Researcher: A tryptophan in a loop near the chain's end stands out at this site on the target, a PqqD family protein from Spirosoma. The binder is a helical minibinder of 82 residues.

Target: MIVNQYIISPAIVCENFDNEVIIVNMSRGHYYSLRDASFTIWQGLAAGLSPENLLAYLTTTYTVEENALHQPLRYFLDQLAMEGLIIEGTPAQVDTLPAPENRQAFTSPTLEIYTDMADLLALDPIHDVSPVEGWPIKK

Starting binder: MSKREEVIEYFKKELKDFLLKNYPDIKKIDEDEFNKILKESLKLFSDDIYELAKKYGIDKEFVKELFVLVFIKVFRKLKREQ

Predicted complex (target, then binder):
């Protein structure tokens, strides 16, 4: 049984692109890609599903038994929390989301983490943005 | 269209044109080179970020976050389409 309640961290920005979510966490200098089950889980969290209702939703979306979902879901939620993408909180009172007409094959969710943007944290938001000579021309 | 959506659409257009012109062999770009291009592009678009923040009265740091997000999205889309 999943015992924690989560909400999407207000400190991140994300955008959906078809069946992929891109997430940027500027404070950590990380970005993330969520596809397949990871995408579905994120959409559920963003809509306000509790972990319990998310588990139920996954069984309506994928050809997988509920007892096979507990460990993969807990592990994935822990990864999201460790990256600061979700935080403990009371989700909205949303019970479920529309399911697809056909259930899909289930692959355990993964979190693709890209960490090489640390220099973006050093940018001063009040810095003069005047061009420095020698920069490539964007035109 | 919301202010957020207008900024996203502006950068989607500009970054698509920029990447296609300057990096036509996008499939060959590895993660290290991607991060260098992103950092350089952020600097090249600094005036755009500042002007959009002014135009819409929104925080410059938020516009920067949208730029980075859209850059990643456009880059991955172009890489997939090649």
């Amino acid at each position: 049984m999943i015992v924690n309640q989560y909400i999407i961290s207000p400190a991140i920005v994300c955008e959906n692109f078809d069946n992929e979510v891109i997430i940027v966490n500027m404070s950590r200098g990380h970005y993330y890609s969520l596809r397949d089950a990871s995408f579905t889980i994120w959409q559920g969290l963003a809509a306000g599903l509790s972990p319990e209702n998310l588990l139920a939703y996954l069984t309506t979306t994928y050809t997988v038994e509920e007892n096979a979902l507990h460990q993969p879901l807990r592990y994935f939620l822990d990864q999201l929390a460790m990256e600061g993408l979700i935080i403990e909180g009371t989700p909205a009172q949303v019970d479920t989301l529309p399911a697809p007409e056909n259930r899909q094959a289930f692959t355990s969710p993964t979190l693709e983490i890209y960490t090489d943007m640390a220099d973006l944290l050093a940018l001063d938001p009040i810095h003069d943005v005047s061009p420095v000579e020698g920069w490539p021309i964007k035109k | 269209m919301s202010k957020r959506e207008e900024v996203i659409e502006y950068f989607k257009k500009e970054l698509k044109d920029f990447l296609l012109k300057n990096y036509p062999d996008i499939k060959k770009i590895d993660e290290d080179e991607f991060n260098k291009i992103l950092k350089e592009s952020l600097k090249l678009f600094s005036d755009d970020i500042y002007e959009l923040a002014k135009k819409y009265g929104i925080d410059k740091e938020f516009v920067k976050e949208l730029f980075v997000l859209v850059f990643i999205k456009v880059f991955r889309k172009l890489k997939r389409e090649q």

Modeller: The structures and binding effects here are all computed, not measured. Each step makes substitutions in the working design, meaning the best binder so far.

Researcher: Is E31K/L69F predicted to improve on the starting design?

Modeller: No, it is a large step backward. Binder Glu31 lies against target Tyr114, and binder Leu69 against the target strand at Val13, Cys14 and Glu15. Phenylalanine may crowd that strand, but the variant cannot be placed reliably, and either substitution could be responsible.

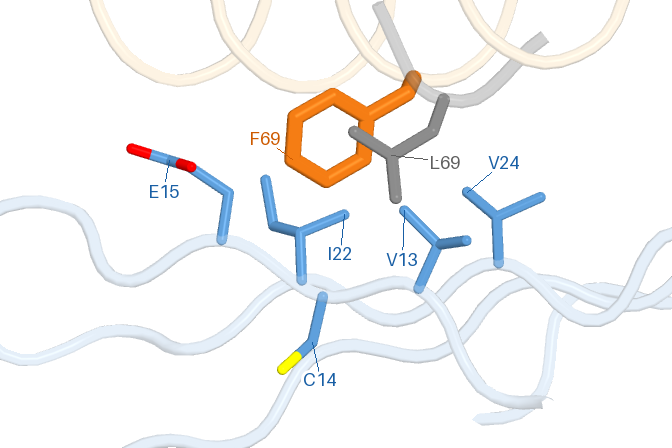
L69F beside target Val13, Cys14 and Glu15, with the old side chain gray, the new one orange and target residues blue. These views use one predicted model apiece and draw its polar contacts as dashes; a bond that most other predictions lack is treated as absent in the text.

Researcher: Would F45L/S46Y outcompete the working design for the target?

Modeller: No, it is expected to lose. In binder helix 2, Leu45 gives up the contact Phe45 makes with target Lys138, while Tyr46 newly reaches target Pro125 and Ile126. Binder Glu61 also comes near target Asp124, so repulsion and lost packing may outweigh the gain.

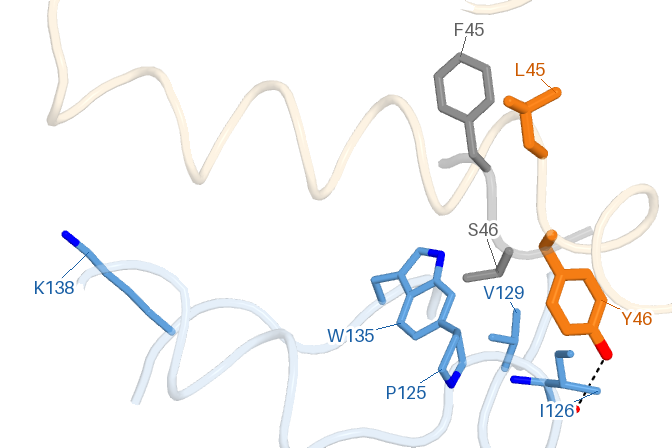
F45L/S46Y with target Pro125, Ile126, Trp135 and Lys138.

Researcher: I'm worried I8V might wreck binding. Should I be?

Modeller: Yes, binding is predicted to worsen. Ile8, in binder helix 1, only grazes target Glu15, yet the shorter valine leaves the complex without a dependable arrangement. So light a contact does not explain the loss.

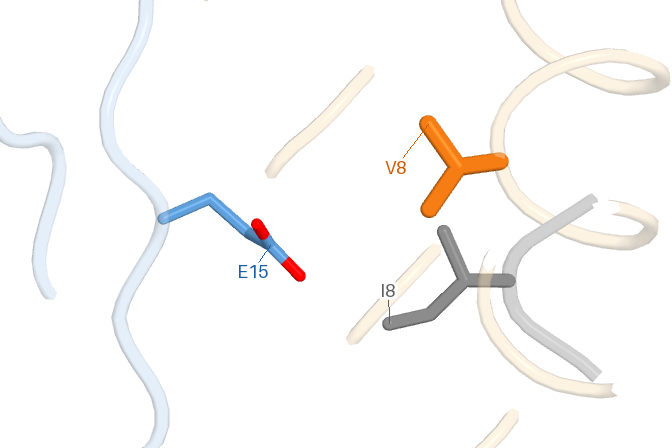
I8V near target Glu15.

Researcher: Do the predictions make R4I/L42F an improvement?

Modeller: No, a major setback. Binder Arg4 forms a hydrogen bond to the backbone of target Cys14 and a salt bridge with Glu15, which an isoleucine side chain cannot do. Binder Leu42 rests on target Leu120 and Leu123, where a ring may fit poorly. The variant's placement is uncertain, and the effects cannot be separated.

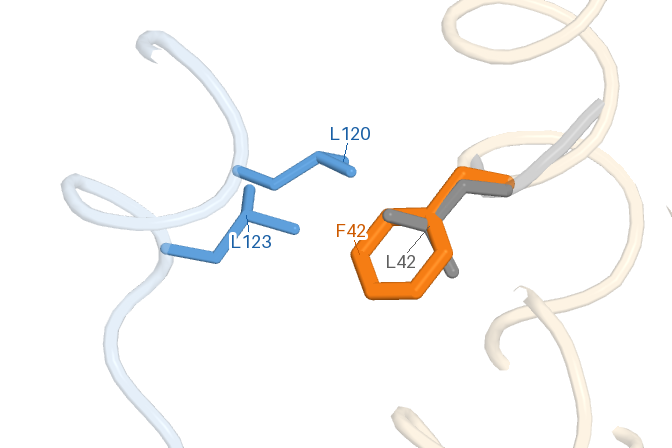
L42F overlaid on the earlier pose, beside target Leu120 and Leu123.

Researcher: Would E40L/R76H beat the working design to the target?

Modeller: Yes, by a wide predicted margin, and both substitutions carry forward. Arg76, in binder helix 3, pairs with target Glu20 and Glu112 and hydrogen-bonds to Ser33, but sits near the positive Arg35. His76 instead hydrogen-bonds to target Tyr31 and nestles against it and Tyr114. A compact, mostly neutral ring may suit these tyrosines while easing repulsion. Binder Leu40 only brushes target Val132, where Glu40 has no lasting partner, but neither substitution can take sole credit.

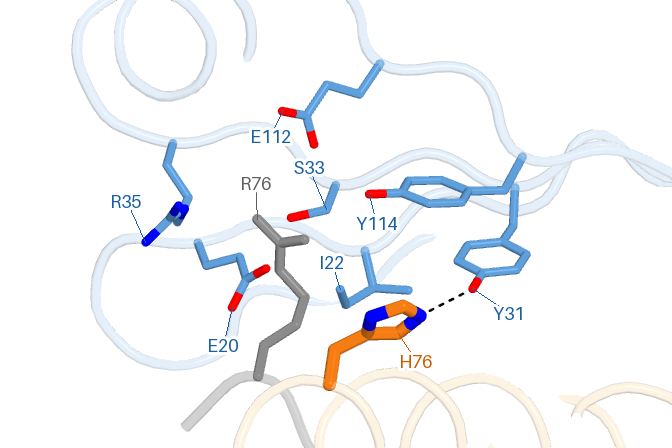
R76H among target Glu20, Tyr31, Arg35, Glu112 and Tyr114.

Researcher: Should I worry that K64E/I72F harms binding?

Modeller: Yes, predicted binding is far worse. Binder Lys64 hydrogen-bonds to the backbone of target Leu123 and leans on Pro125, whereas glutamate merely skims Ile126. Binder Phe72 keeps the contact Ile72 has with target Tyr31 but loses Ile22. Both losses may loosen helix 3's hold.

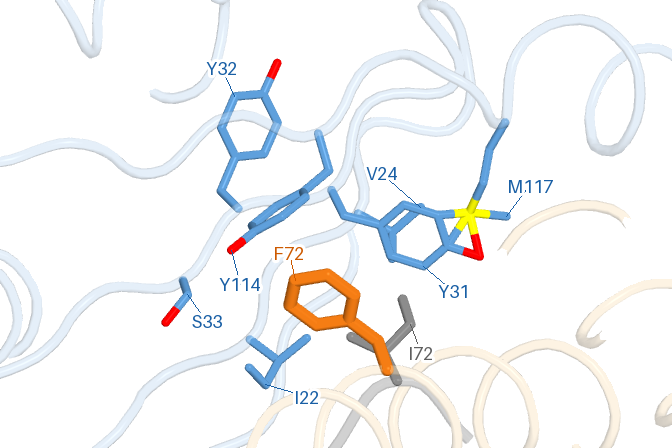
I72F with target Ile22, Val24 and Tyr31.

Researcher: Is R80A expected to be an advance?

Modeller: No, a large step backward. Binder Arg80 forms a salt bridge with target Glu20 and a hydrogen bond with Ser33. Alanine keeps neither, and the binder shifts. Those polar links appear to anchor the end of helix 3, despite the like charge of target Arg35 alongside.

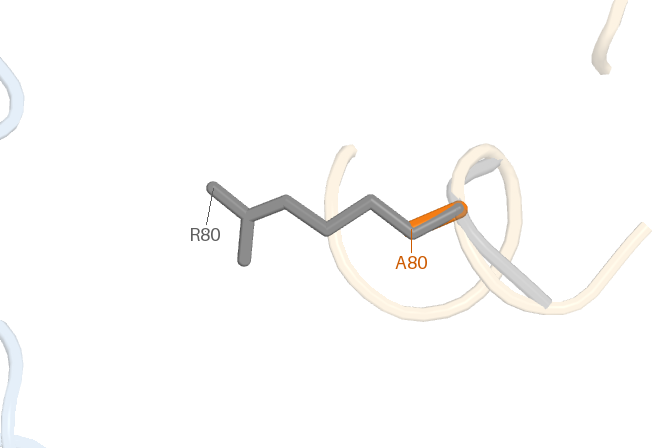
R80A, with the old binder overlaid on the new pose.

Researcher: Would F45V/L69E outcompete the working design?

Modeller: No, it is predicted to lose heavily, and no trustworthy arrangement emerges. Binder Leu69 covers target Val13, Cys14 and Ile22, a nonpolar patch where burying a charge would probably be costly. The ring of binder Phe45, which meets target Lys138, disappears too, so the blame may be shared.

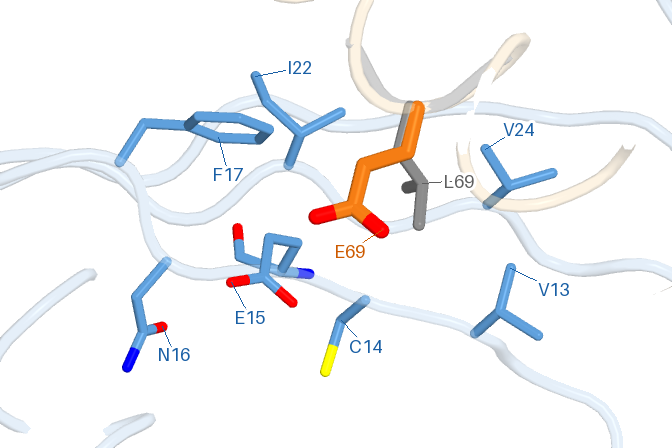
L69E overlaid on the earlier pose, near target Val13, Cys14, Glu15 and Ile22.

Researcher: I'm concerned K73Y might spoil binding. Should I be?

Modeller: No, it is predicted to enhance binding, and it joins the working design. Binder Lys73 touches target Phe17 and forms a salt bridge with Glu20. Tyrosine surrenders the charge but spreads across target Phe17, Glu20 and Ile22. Broad packing on these strands seems worth more here than the ion pair.

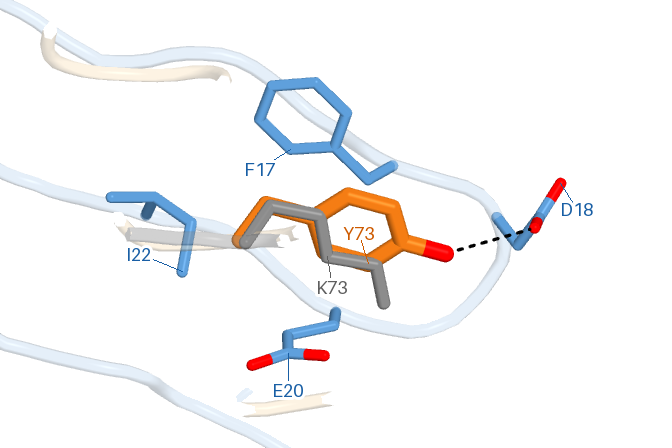
K73Y with target Phe17, Glu20 and Ile22.

Researcher: Is E65W/L69I a predicted improvement on that?

Modeller: No, a step backward. Binder Glu65 only brushes target Val13 and Met26, while tryptophan lies against Val24, Met26 and Leu121. Binder Ile69 retains leucine's partners and adds target Phe17. The contacts look richer and do not account for the decline.

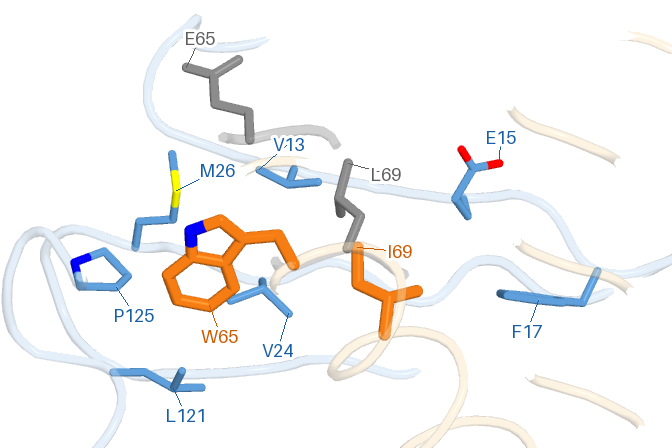
E65W/L69I among target Val13, Phe17, Val24, Met26 and Leu121.

Researcher: Would I8L win out over the working design?

Modeller: Plausibly not; they are modelled as evenly matched, so Ile8 stays. Binder Leu8 keeps the contact with target Glu15 and adds Phe17, which binder Lys12 also reaches. Set beside the valine result, this suggests that size matters more here than branching.

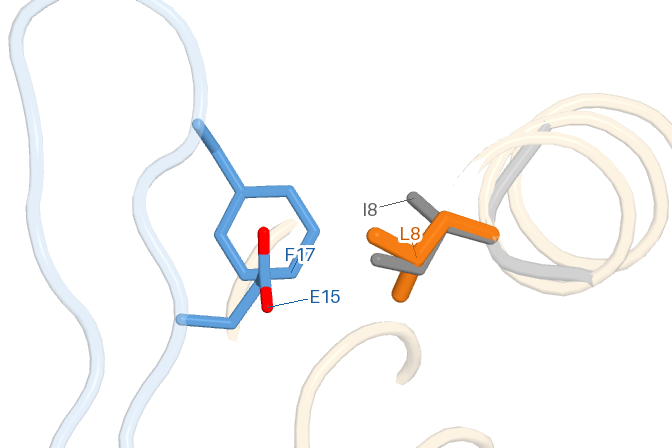
I8L near target Glu15 and Phe17, with the old binder overlaid on the new pose.

Researcher: Should I fear for binding with E14P?

Modeller: Yes, it is predicted to weaken. Neither residue at binder position 14 holds a contact with the target, but the binder moves. Proline lacks the backbone hydrogen that a helix needs for its internal bonds, so it may distort helix 1.

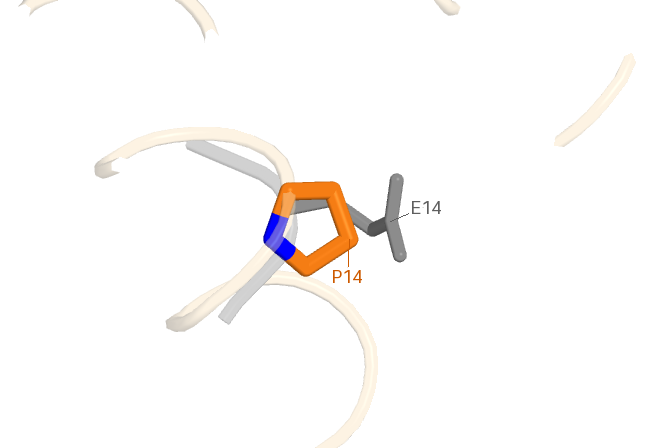
E14P, with the old binder overlaid on the new pose.

Researcher: Does F18M improve predicted binding?

Modeller: No, it is roughly equal and is not kept. Binder Phe18 has no stable partner in the working design, while methionine reaches target Lys139. The binder shifts, picking up target Ile137 and Lys138, but its Leu38 leaves target Met117. The gains and the loss may cancel.

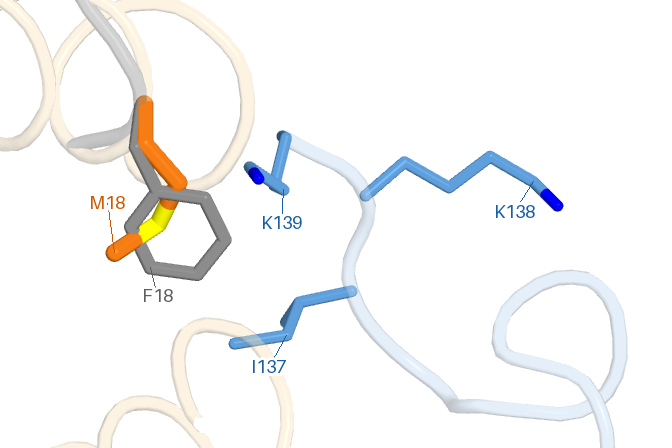
F18M near target Ile137, Lys138 and Lys139, with the old binder overlaid on the new pose.

Researcher: Would D48A/L69V outcompete the working design?

Modeller: No, it is expected to lose. Binder position 48 has no regular target contact either way. Binder Val69 keeps target Ile22 and gains Phe17, but lets go of Val13 and Cys14 as the pose changes. Valine may be too short to span the patch, though its effect is not isolated.

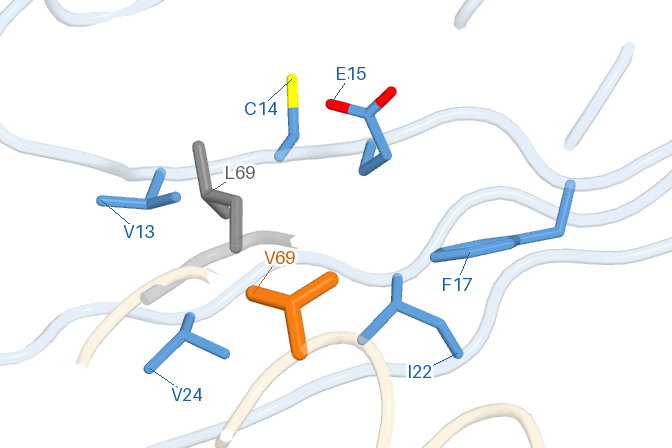
L69V with target Val13, Cys14, Phe17 and Ile22.

Researcher: I'm worried L40I/V70G might wreck binding. Should I be?

Modeller: No, predicted binding seems about the same, and the working design stands. Binder Leu40 has no persistent contact at this stage, whereas isoleucine meets target Trp135 and Ile137 in a shifted pose. Glycine loses most of binder Val70's contact with target Phe17, but binder Ile8 and Lys12 move onto that ring, perhaps compensating.

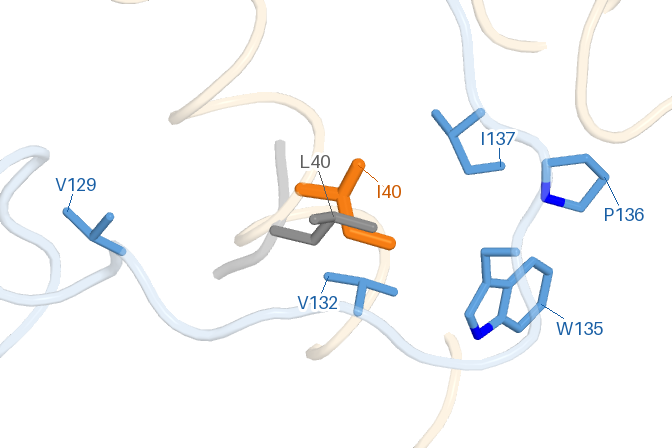
L40I near target Val132, Trp135 and Ile137.

Researcher: Is I72T/H76Y computed to be an improvement?

Modeller: No, it is far worse. Binder Thr72 still meets target Ile22 and Tyr31, but brings a hydroxyl to a largely nonpolar spot. Binder Tyr76 retains target Tyr114 while losing histidine's hydrogen bond and packing with Tyr31. Either change could explain the drop.

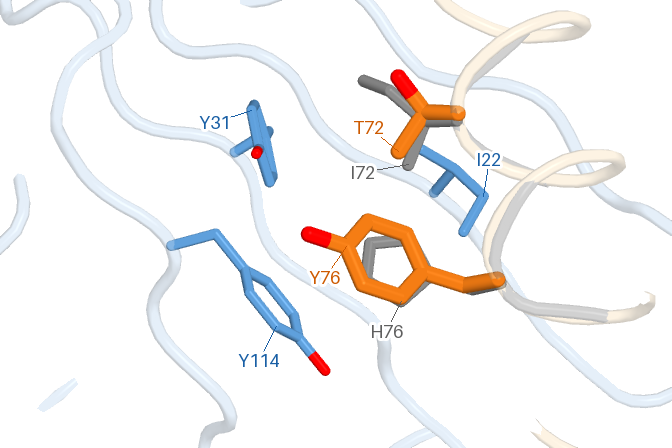
I72T/H76Y with target Ile22, Tyr31 and Tyr114, the old binder overlaid on the new pose.

Researcher: Would K21L beat the working design?

Modeller: Plausibly not; the predictions put them level, and Lys21 remains. Neither side chain at this position in binder helix 1 now engages the target consistently, which fits the lack of effect.

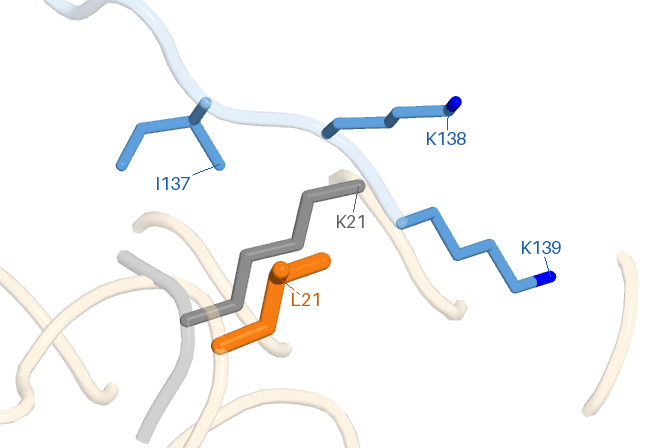
K21L with target Ile137, Lys138 and Lys139.

Researcher: Should I worry that E31Q/S41G damages binding?

Modeller: No, binding is predicted to improve, and both substitutions are kept. Binder Glu31 sits against target Asp116, acid beside acid. Neutral Gln31 instead hydrogen-bonds to target Tyr31 and rests against it and Tyr114, plausibly trading repulsion for a useful link. Binder position 41 has no settled target contact before or after, though glycine could contribute indirectly.

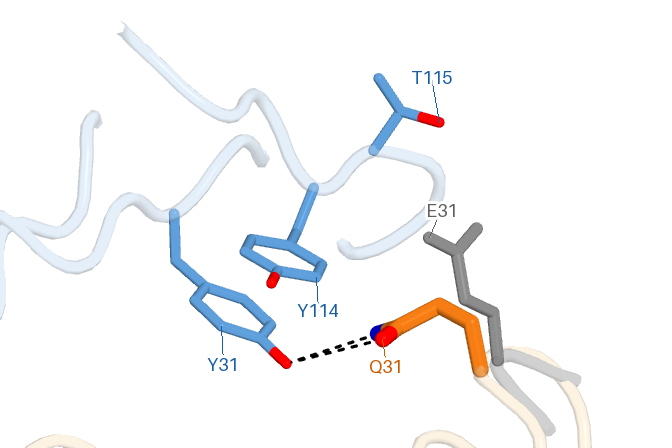
E31Q near target Tyr31, Tyr114 and Thr115, with the old binder overlaid on the new pose.

Researcher: Which design comes out best overall?

Modeller: The one carrying E31Q/E40L/S41G/K73Y/R76H. It is predicted to bind far better than the start, with a confidently modelled interface.

Final binder: MSKREEVIEYFKKELKDFLLKNYPDIKKIDQDEFNKILKLGLKLFSDDIYELAKKYGIDKEFVKELFVLVFIYVFHKLKREQ

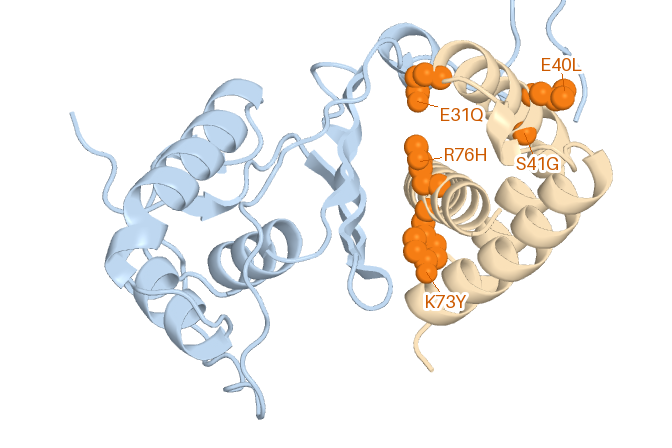
The final complex, with the target pale blue, the binder pale orange and side chains that differ from the start as orange spheres.

Researcher: What does this target want from a binder?

Modeller: The predictions favor nonpolar and aromatic packing from helix 3 onto the target's strands. Binder Leu69 covers target Val13, Cys14 and Ile22, binder Ile72 meets target Ile22 and Tyr31, and binder Tyr73 lies over target Phe17. Around target Tyr31 and Tyr114, they favor uncharged hydrogen-bonding side chains, binder Gln31 and His76, although each arrives with a second substitution.

Positive side chains appear useful where they have specific partners: binder Arg80 with target Glu20 most clearly, and probably binder Arg4 with target Glu15 and binder Lys64 with the backbone of target Leu123. From helix 2, binder Leu38 and Leu42 add nonpolar packing against target Leu120.

The predictions disfavor trimming binder Arg80 or Ile8 and putting proline within helix 1. Every variant replacing binder Leu69 or Ile72 also fares worse, always with another substitution present. Extra contacts with the target's tail, from Trp135 to Lys139, bring no clear predicted gain, so a new contact needs weighing against whatever the binder gives up to make it.